# Reading the interface between a minibinder and a ferredoxin

The surface this binder covers is a patch of loops, with neighbouring strands and a bit of helix, on the vanillate O-demethylase ferredoxin subunit from Actinomycetes. The binder is a helical miniprotein of 66 residues. All structures and binding outcomes here come from computation, and none has been measured.

Target sequence, which may be one domain of the protein: MTEHAPASFEIELRRTGVVRVVPADRTALEIVRQELPHAEFNCLQGECGACVATVLDGIPDHRDTVLSQRARDAGKRVILCVSRSLTPRLAVDL

Starting binder: SMSYIELAADNYSPELVEKFRKEVKKNGLEKAMEKYRDEMYKFTPNPKAVDRLMLAAGKEILKELQ

At the start, binder M2 and L7 rest against target V52, and binder D10 forms a salt bridge with target R77. Binder N11 hydrogen bonds to the target's T65–S68 loop, while binder R52 pairs with target E47. Each step changes the best design so far, called the reference, and is judged against it.

## The target's strands and T65–S68 loop

What happens when two binder loop residues change together, as M2I and T44H? The variant is expected to be a much stronger binder and becomes the reference. I2 keeps methionine's contacts with target V52 and R77 and adds A53 and T54. Where T44 only grazed target T65, H44 hydrogen bonds to the backbone of T65, V66 and L67 and leans on S68. Elsewhere, binder A9 and N11 gain hydrogen bonds to target R70 and S68 respectively, and binder N46 loses one to T65.

Branched isoleucine may fit the strand more snugly, and histidine probably reaches backbone that threonine cannot. This step cannot divide the credit between them.

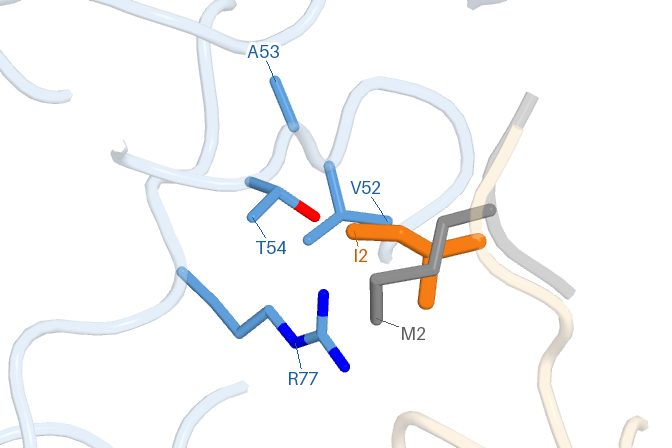
M2I, with the old side chain in gray, the new one in orange, and target V52, A53, T54 and R77 in blue. Throughout, dashed lines are the polar contacts of just the one model drawn; a bond that most other predictions lack is treated as absent in the text.

How does the binder respond to N11Q, which lengthens a side chain by one carbon? It scores far below the reference, and the change is dropped. N11 hydrogen bonds to the backbone of target V66 and S68 and to the S68 side chain, while nestling against L67. The variant cannot be placed reliably on the target, so its contacts are unknown. Hydrogen bonds depend on distance and angle, and the same amide on a longer stalk may overshoot.

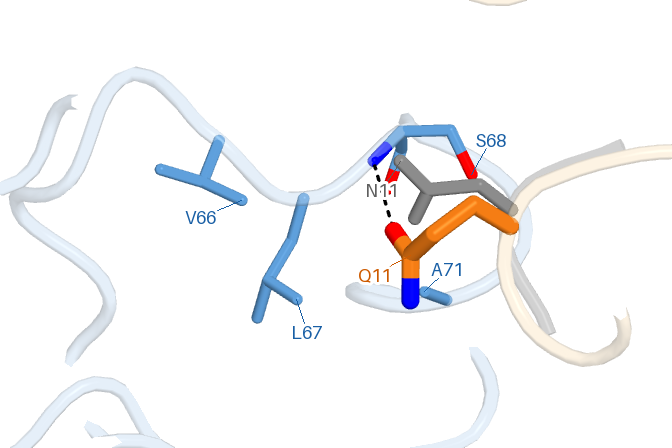
N11Q beside target V66, L67, S68 and A71.

What do two tyrosines, L7Y and F43Y, do for the binder? They make it a much poorer predicted binder, and neither is kept. In the reference, L7 touches target V52 and F43 lies against target R70, but the variant has no dependable bound position. A large ring with a polar tip could crowd the space beside V52, though either change may be responsible.

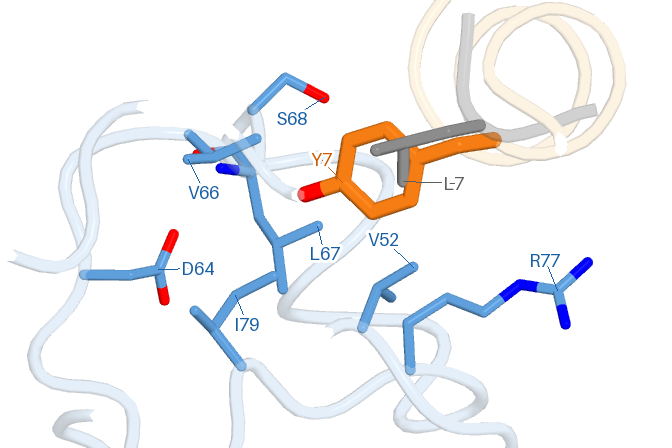
L7Y laid onto the earlier design's pose, near target V52, V66, L67 and R77.

## Around target R70 and R77

What follows from removing a side chain in a binder loop with S13G? The design scores above the reference, and G13 is carried forward. Serine and glycine both just brush target R70, so the contacts do not explain the gain. Glycine allows backbone angles that other residues disfavor, which might let this loop settle more easily.

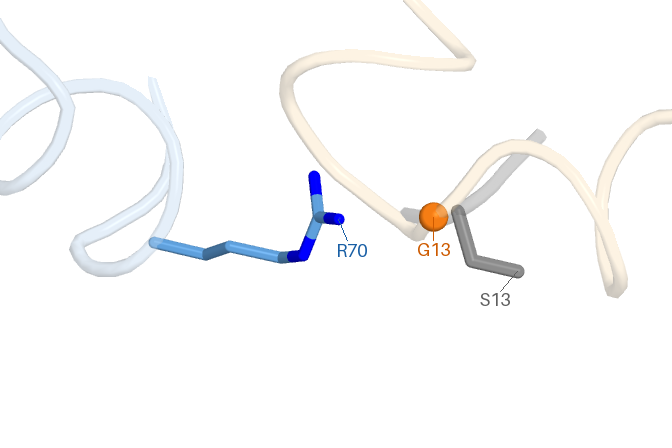
S13G next to target R70.

How does the binder fare with the leucines of N11L and F43L? It is expected to be a far weaker binder, so the reference stands. No trustworthy complex emerges to show what replaces the contacts of N11 with the target loop, or of F43 with target R70. Leucine is close to asparagine in size, but its side chain cannot hydrogen bond, which is a plausible cost at position 11.

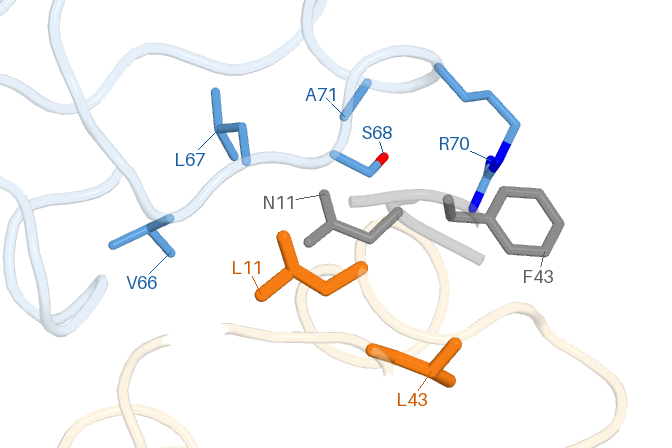
N11L and F43L with target V66, L67, S68, R70 and A71.

And if the binder takes D10L and F43M? This pair scores far below the reference and is set aside. D10 holds target R77 through a salt bridge and target R70 through a backbone hydrogen bond, while F43 also meets R70. The variant's placement is uncertain. Leucine would leave R77 without its negative partner, although the methionine may contribute too.

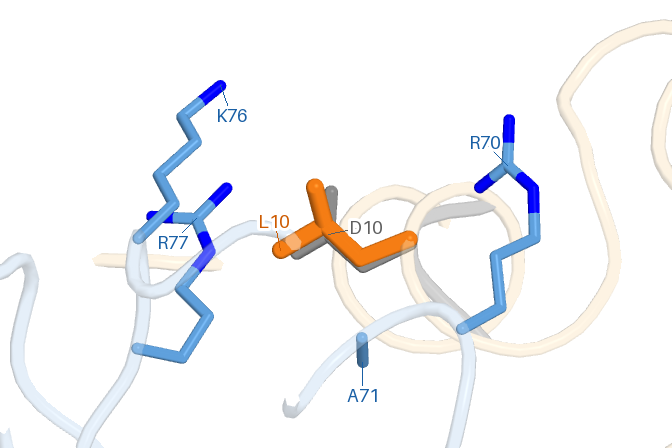
D10L overlaid on the earlier design's pose, with target R70, A71, K76 and R77.

What comes of placing rings on the binder's first helix with L7F and N11H? The result is a much poorer predicted binder, with no reliable docked arrangement, and is not kept. In this reference, L7 lies loosely among target G49, V52, V66, L67 and R77. That slack may be too little for phenylalanine, or histidine may fail to reproduce asparagine's bonds to target V66 and S68.

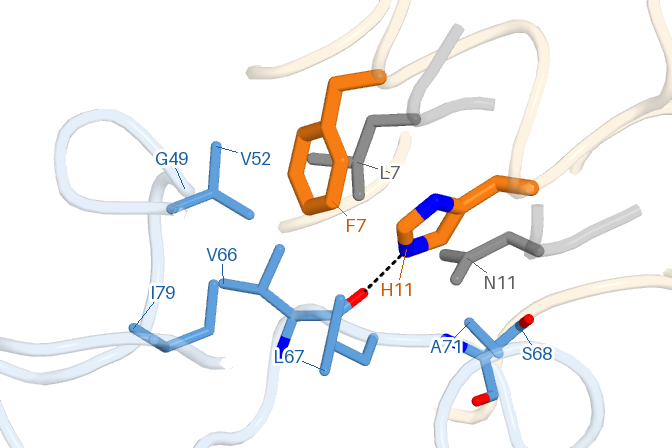
N11H and L7F among target G49, V52, V66, L67 and S68.

What does proline do in that helix, as D10P? The variant scores far below the reference, and D10 stays. Its position on the target is unresolved, but chemistry suggests two costs. Proline has no charge to offer target R77, and it lacks the backbone NH that helps hold a helix together, so it could also disturb the bond to target R70.

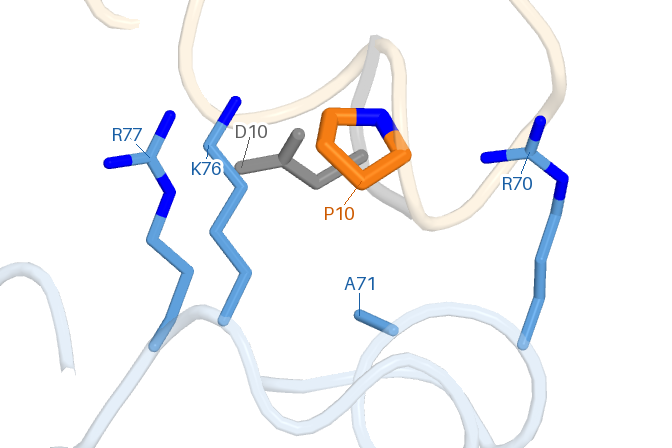
D10P set onto the earlier design's pose, beside target R70, A71, K76 and R77.

How about D10T at the same binder position? This design is expected to be a weaker binder, so aspartate again remains. T10 keeps the backbone hydrogen bond to target R70 and the contact with R77, and also touches A71. The salt bridge to R77, however, becomes an ordinary hydrogen bond. A neutral hydroxyl seems to replace only part of what a carboxylate gives this arginine.

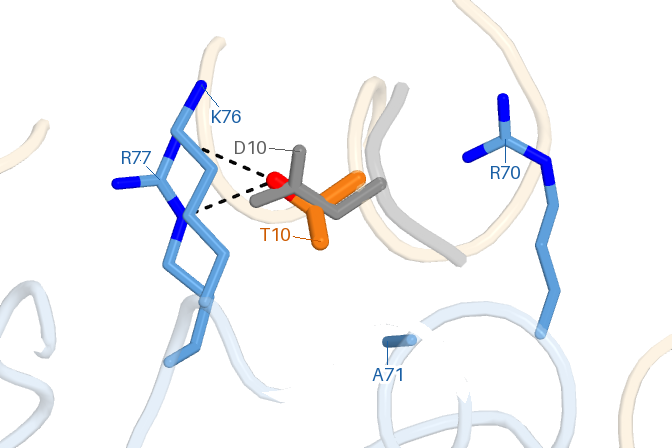
D10T facing target R70, A71, K76 and R77.

Where do the aromatic changes D10F and F43Y leave the binder? It scores far below the reference, and both are discarded. No clear binding arrangement is predicted. Phenylalanine cannot form the salt bridge to target R77, consistent with the other losses at position 10, but the effect of tyrosine near target R70 is not isolated.

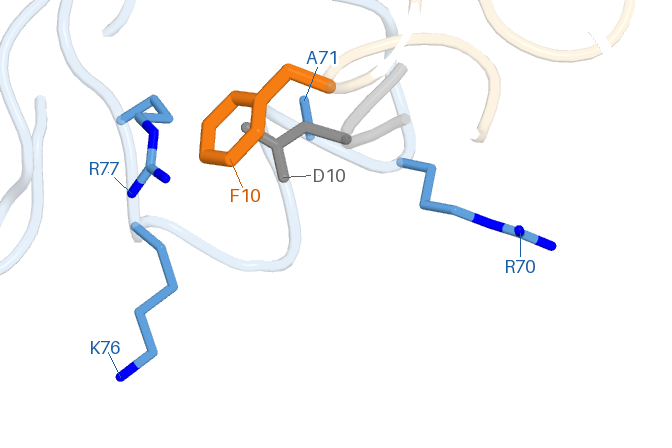
D10F with target R70, A71, K76 and R77.

## The target's stretch from T65 to R70

What is the effect of G13W and H44V, both in binder loops? They give a much poorer predicted binder, and the reference is unchanged. G13 only skims target R70, whereas H44 here bonds to the backbone of target T65 and V66 and rests on S68. The variant's contacts cannot be read with confidence. Valine's side chain offers no hydrogen bonds, and tryptophan could strain or crowd the other loop.

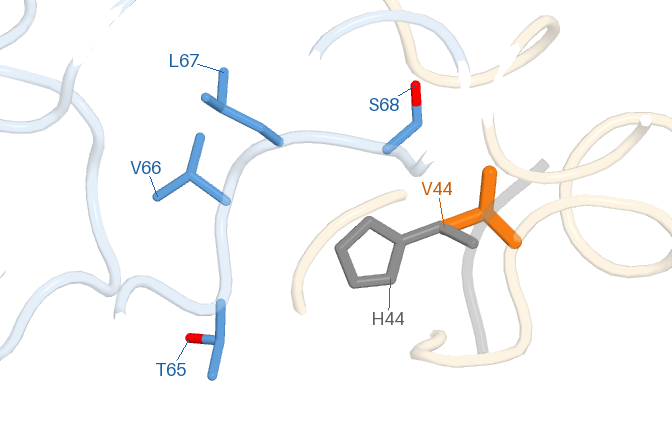
H44V superimposed on the earlier design's pose, along target T65, V66, L67 and S68.

What if the binder carries N11E and F43V? It is expected to be a far weaker binder, and neither change is retained. With no credible pose to inspect, the reason has to be inferred. Asparagine's amide can donate hydrogen bonds to the backbone oxygens of target V66 and S68, whereas charged glutamate would tend to repel them. Valine may also give up phenylalanine's contact with target R70.

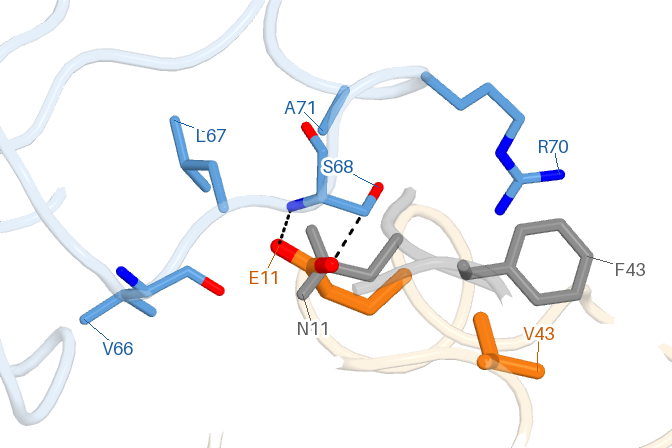
N11E and F43V near target V66, L67, S68, R70 and A71.

How does G13D work out alongside H44T, which restores the binder's starting threonine? The design scores far below the reference and is dropped. D13, like glycine, hardly meets target R70. T44 makes no lasting contact, giving up histidine's hold on the target loop. Binder N46 gains a hydrogen bond to the backbone of target T65, while binder I2 loses target A53 and T54. That distant loss suggests a shift in how the binder sits, which either change could cause.

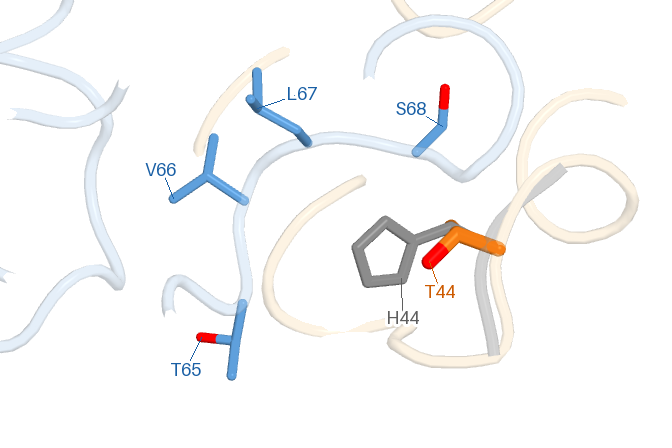
H44T beside target T65, V66, L67 and S68.

What does F43I, in the binder's third helix, do alone? It yields a better predicted binder, which becomes the reference. Phenylalanine lay against target R70, while isoleucine only grazes S68. Binder Y4 gains contact with target G49, and binder R52 loses a hydrogen bond to the backbone of target E47. These contacts do not clearly explain the gain, though a smaller side chain may let the binder settle differently. The ring appears dispensable, so its removal alone is unlikely to explain the earlier losses with paired changes.

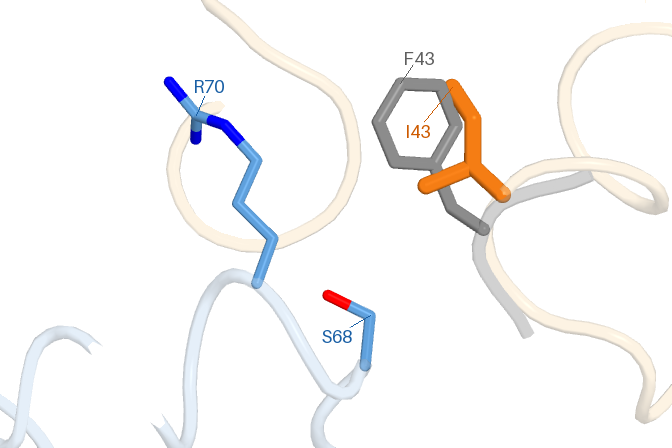
F43I with target S68 and R70.

How do D10L and H44R, which make the binder more positive, compare? The variant scores far below the reference, which stays in place. D10 pairs with target R77, and H44 in this reference simply rests on target S68. The variant has no well-defined position on the target. Removing an acid and adding a long basic side chain may suit this arginine-bearing surface poorly.

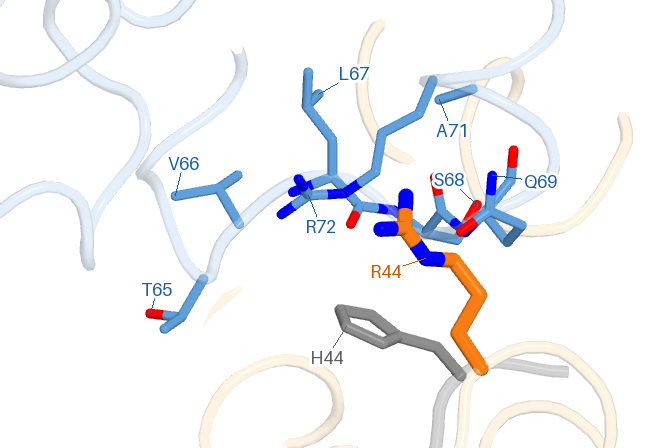
H44R laid onto the earlier design's pose, near target T65, V66, L67, S68 and R72.

What about an amide at that binder position, H44N? This is a much poorer predicted binder, and histidine is kept. N44 still touches target S68 and even adds a hydrogen bond to the backbone of V66. However, binder I2 loses target A53 and T54, and binder Y4 loses target G49. The histidine ring may help seat the whole binder, a role that an extra local bond apparently cannot replace.

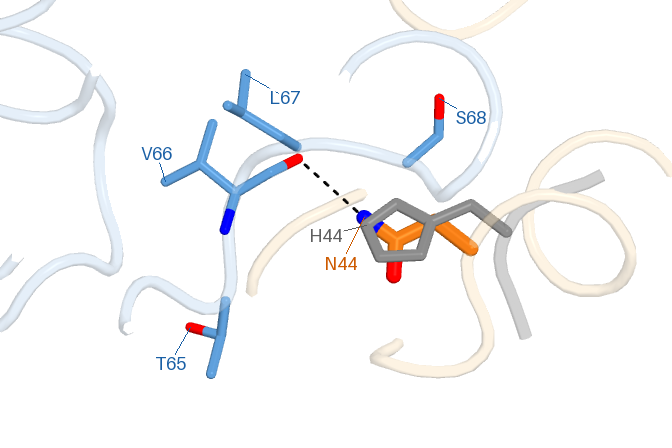
H44N against target T65, V66, L67 and S68.

## The whole interface

The best design carries M2I, S13G, F43I and T44H. It scores far above the starting design, and its interface is predicted with confidence.

Its sequence: SISYIELAADNYGPELVEKFRKEVKKNGLEKAMEKYRDEMYKIHPNPKAVDRLMLAAGKEILKELQ

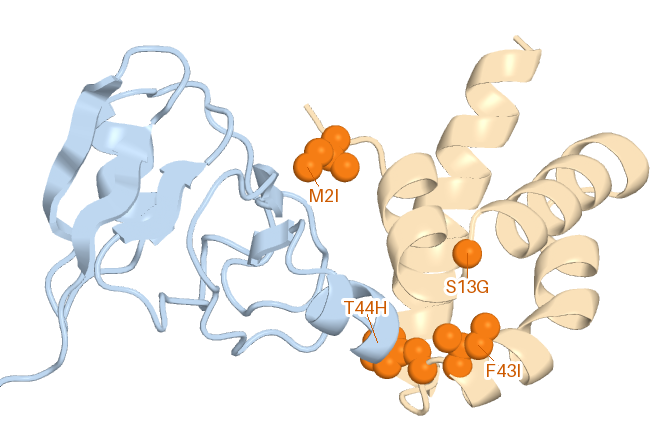
The whole final complex, with the target in pale blue, the binder in pale orange and the side chains that differ from the start as orange spheres.

The predictions favor a precise polar centre on the binder. Position 10 calls for aspartate, whose negative charge meets target R77, and position 11 for asparagine, whose short amide fits the target loop at V66 and S68. Histidine is preferred at binder position 44, against target S68. Around this centre, binder I2 covers target V52 to T54, binder L7 and Y4 touch target V52 and G49 respectively, and binder R52 pairs with target E47. The backbone of binder A9 and D10 holds target R70. At the margins, the predictions favor glycine over serine at binder position 13 and isoleucine over phenylalanine at 43.

They disfavor removing the charge at binder position 10, lengthening the amide at 11 or exchanging the ring at 44 for an amide. The other replacements tried at 11 and 44, aromatic rings at 7, and tryptophan or aspartate at 13 also look best avoided, although that evidence comes only from paired changes.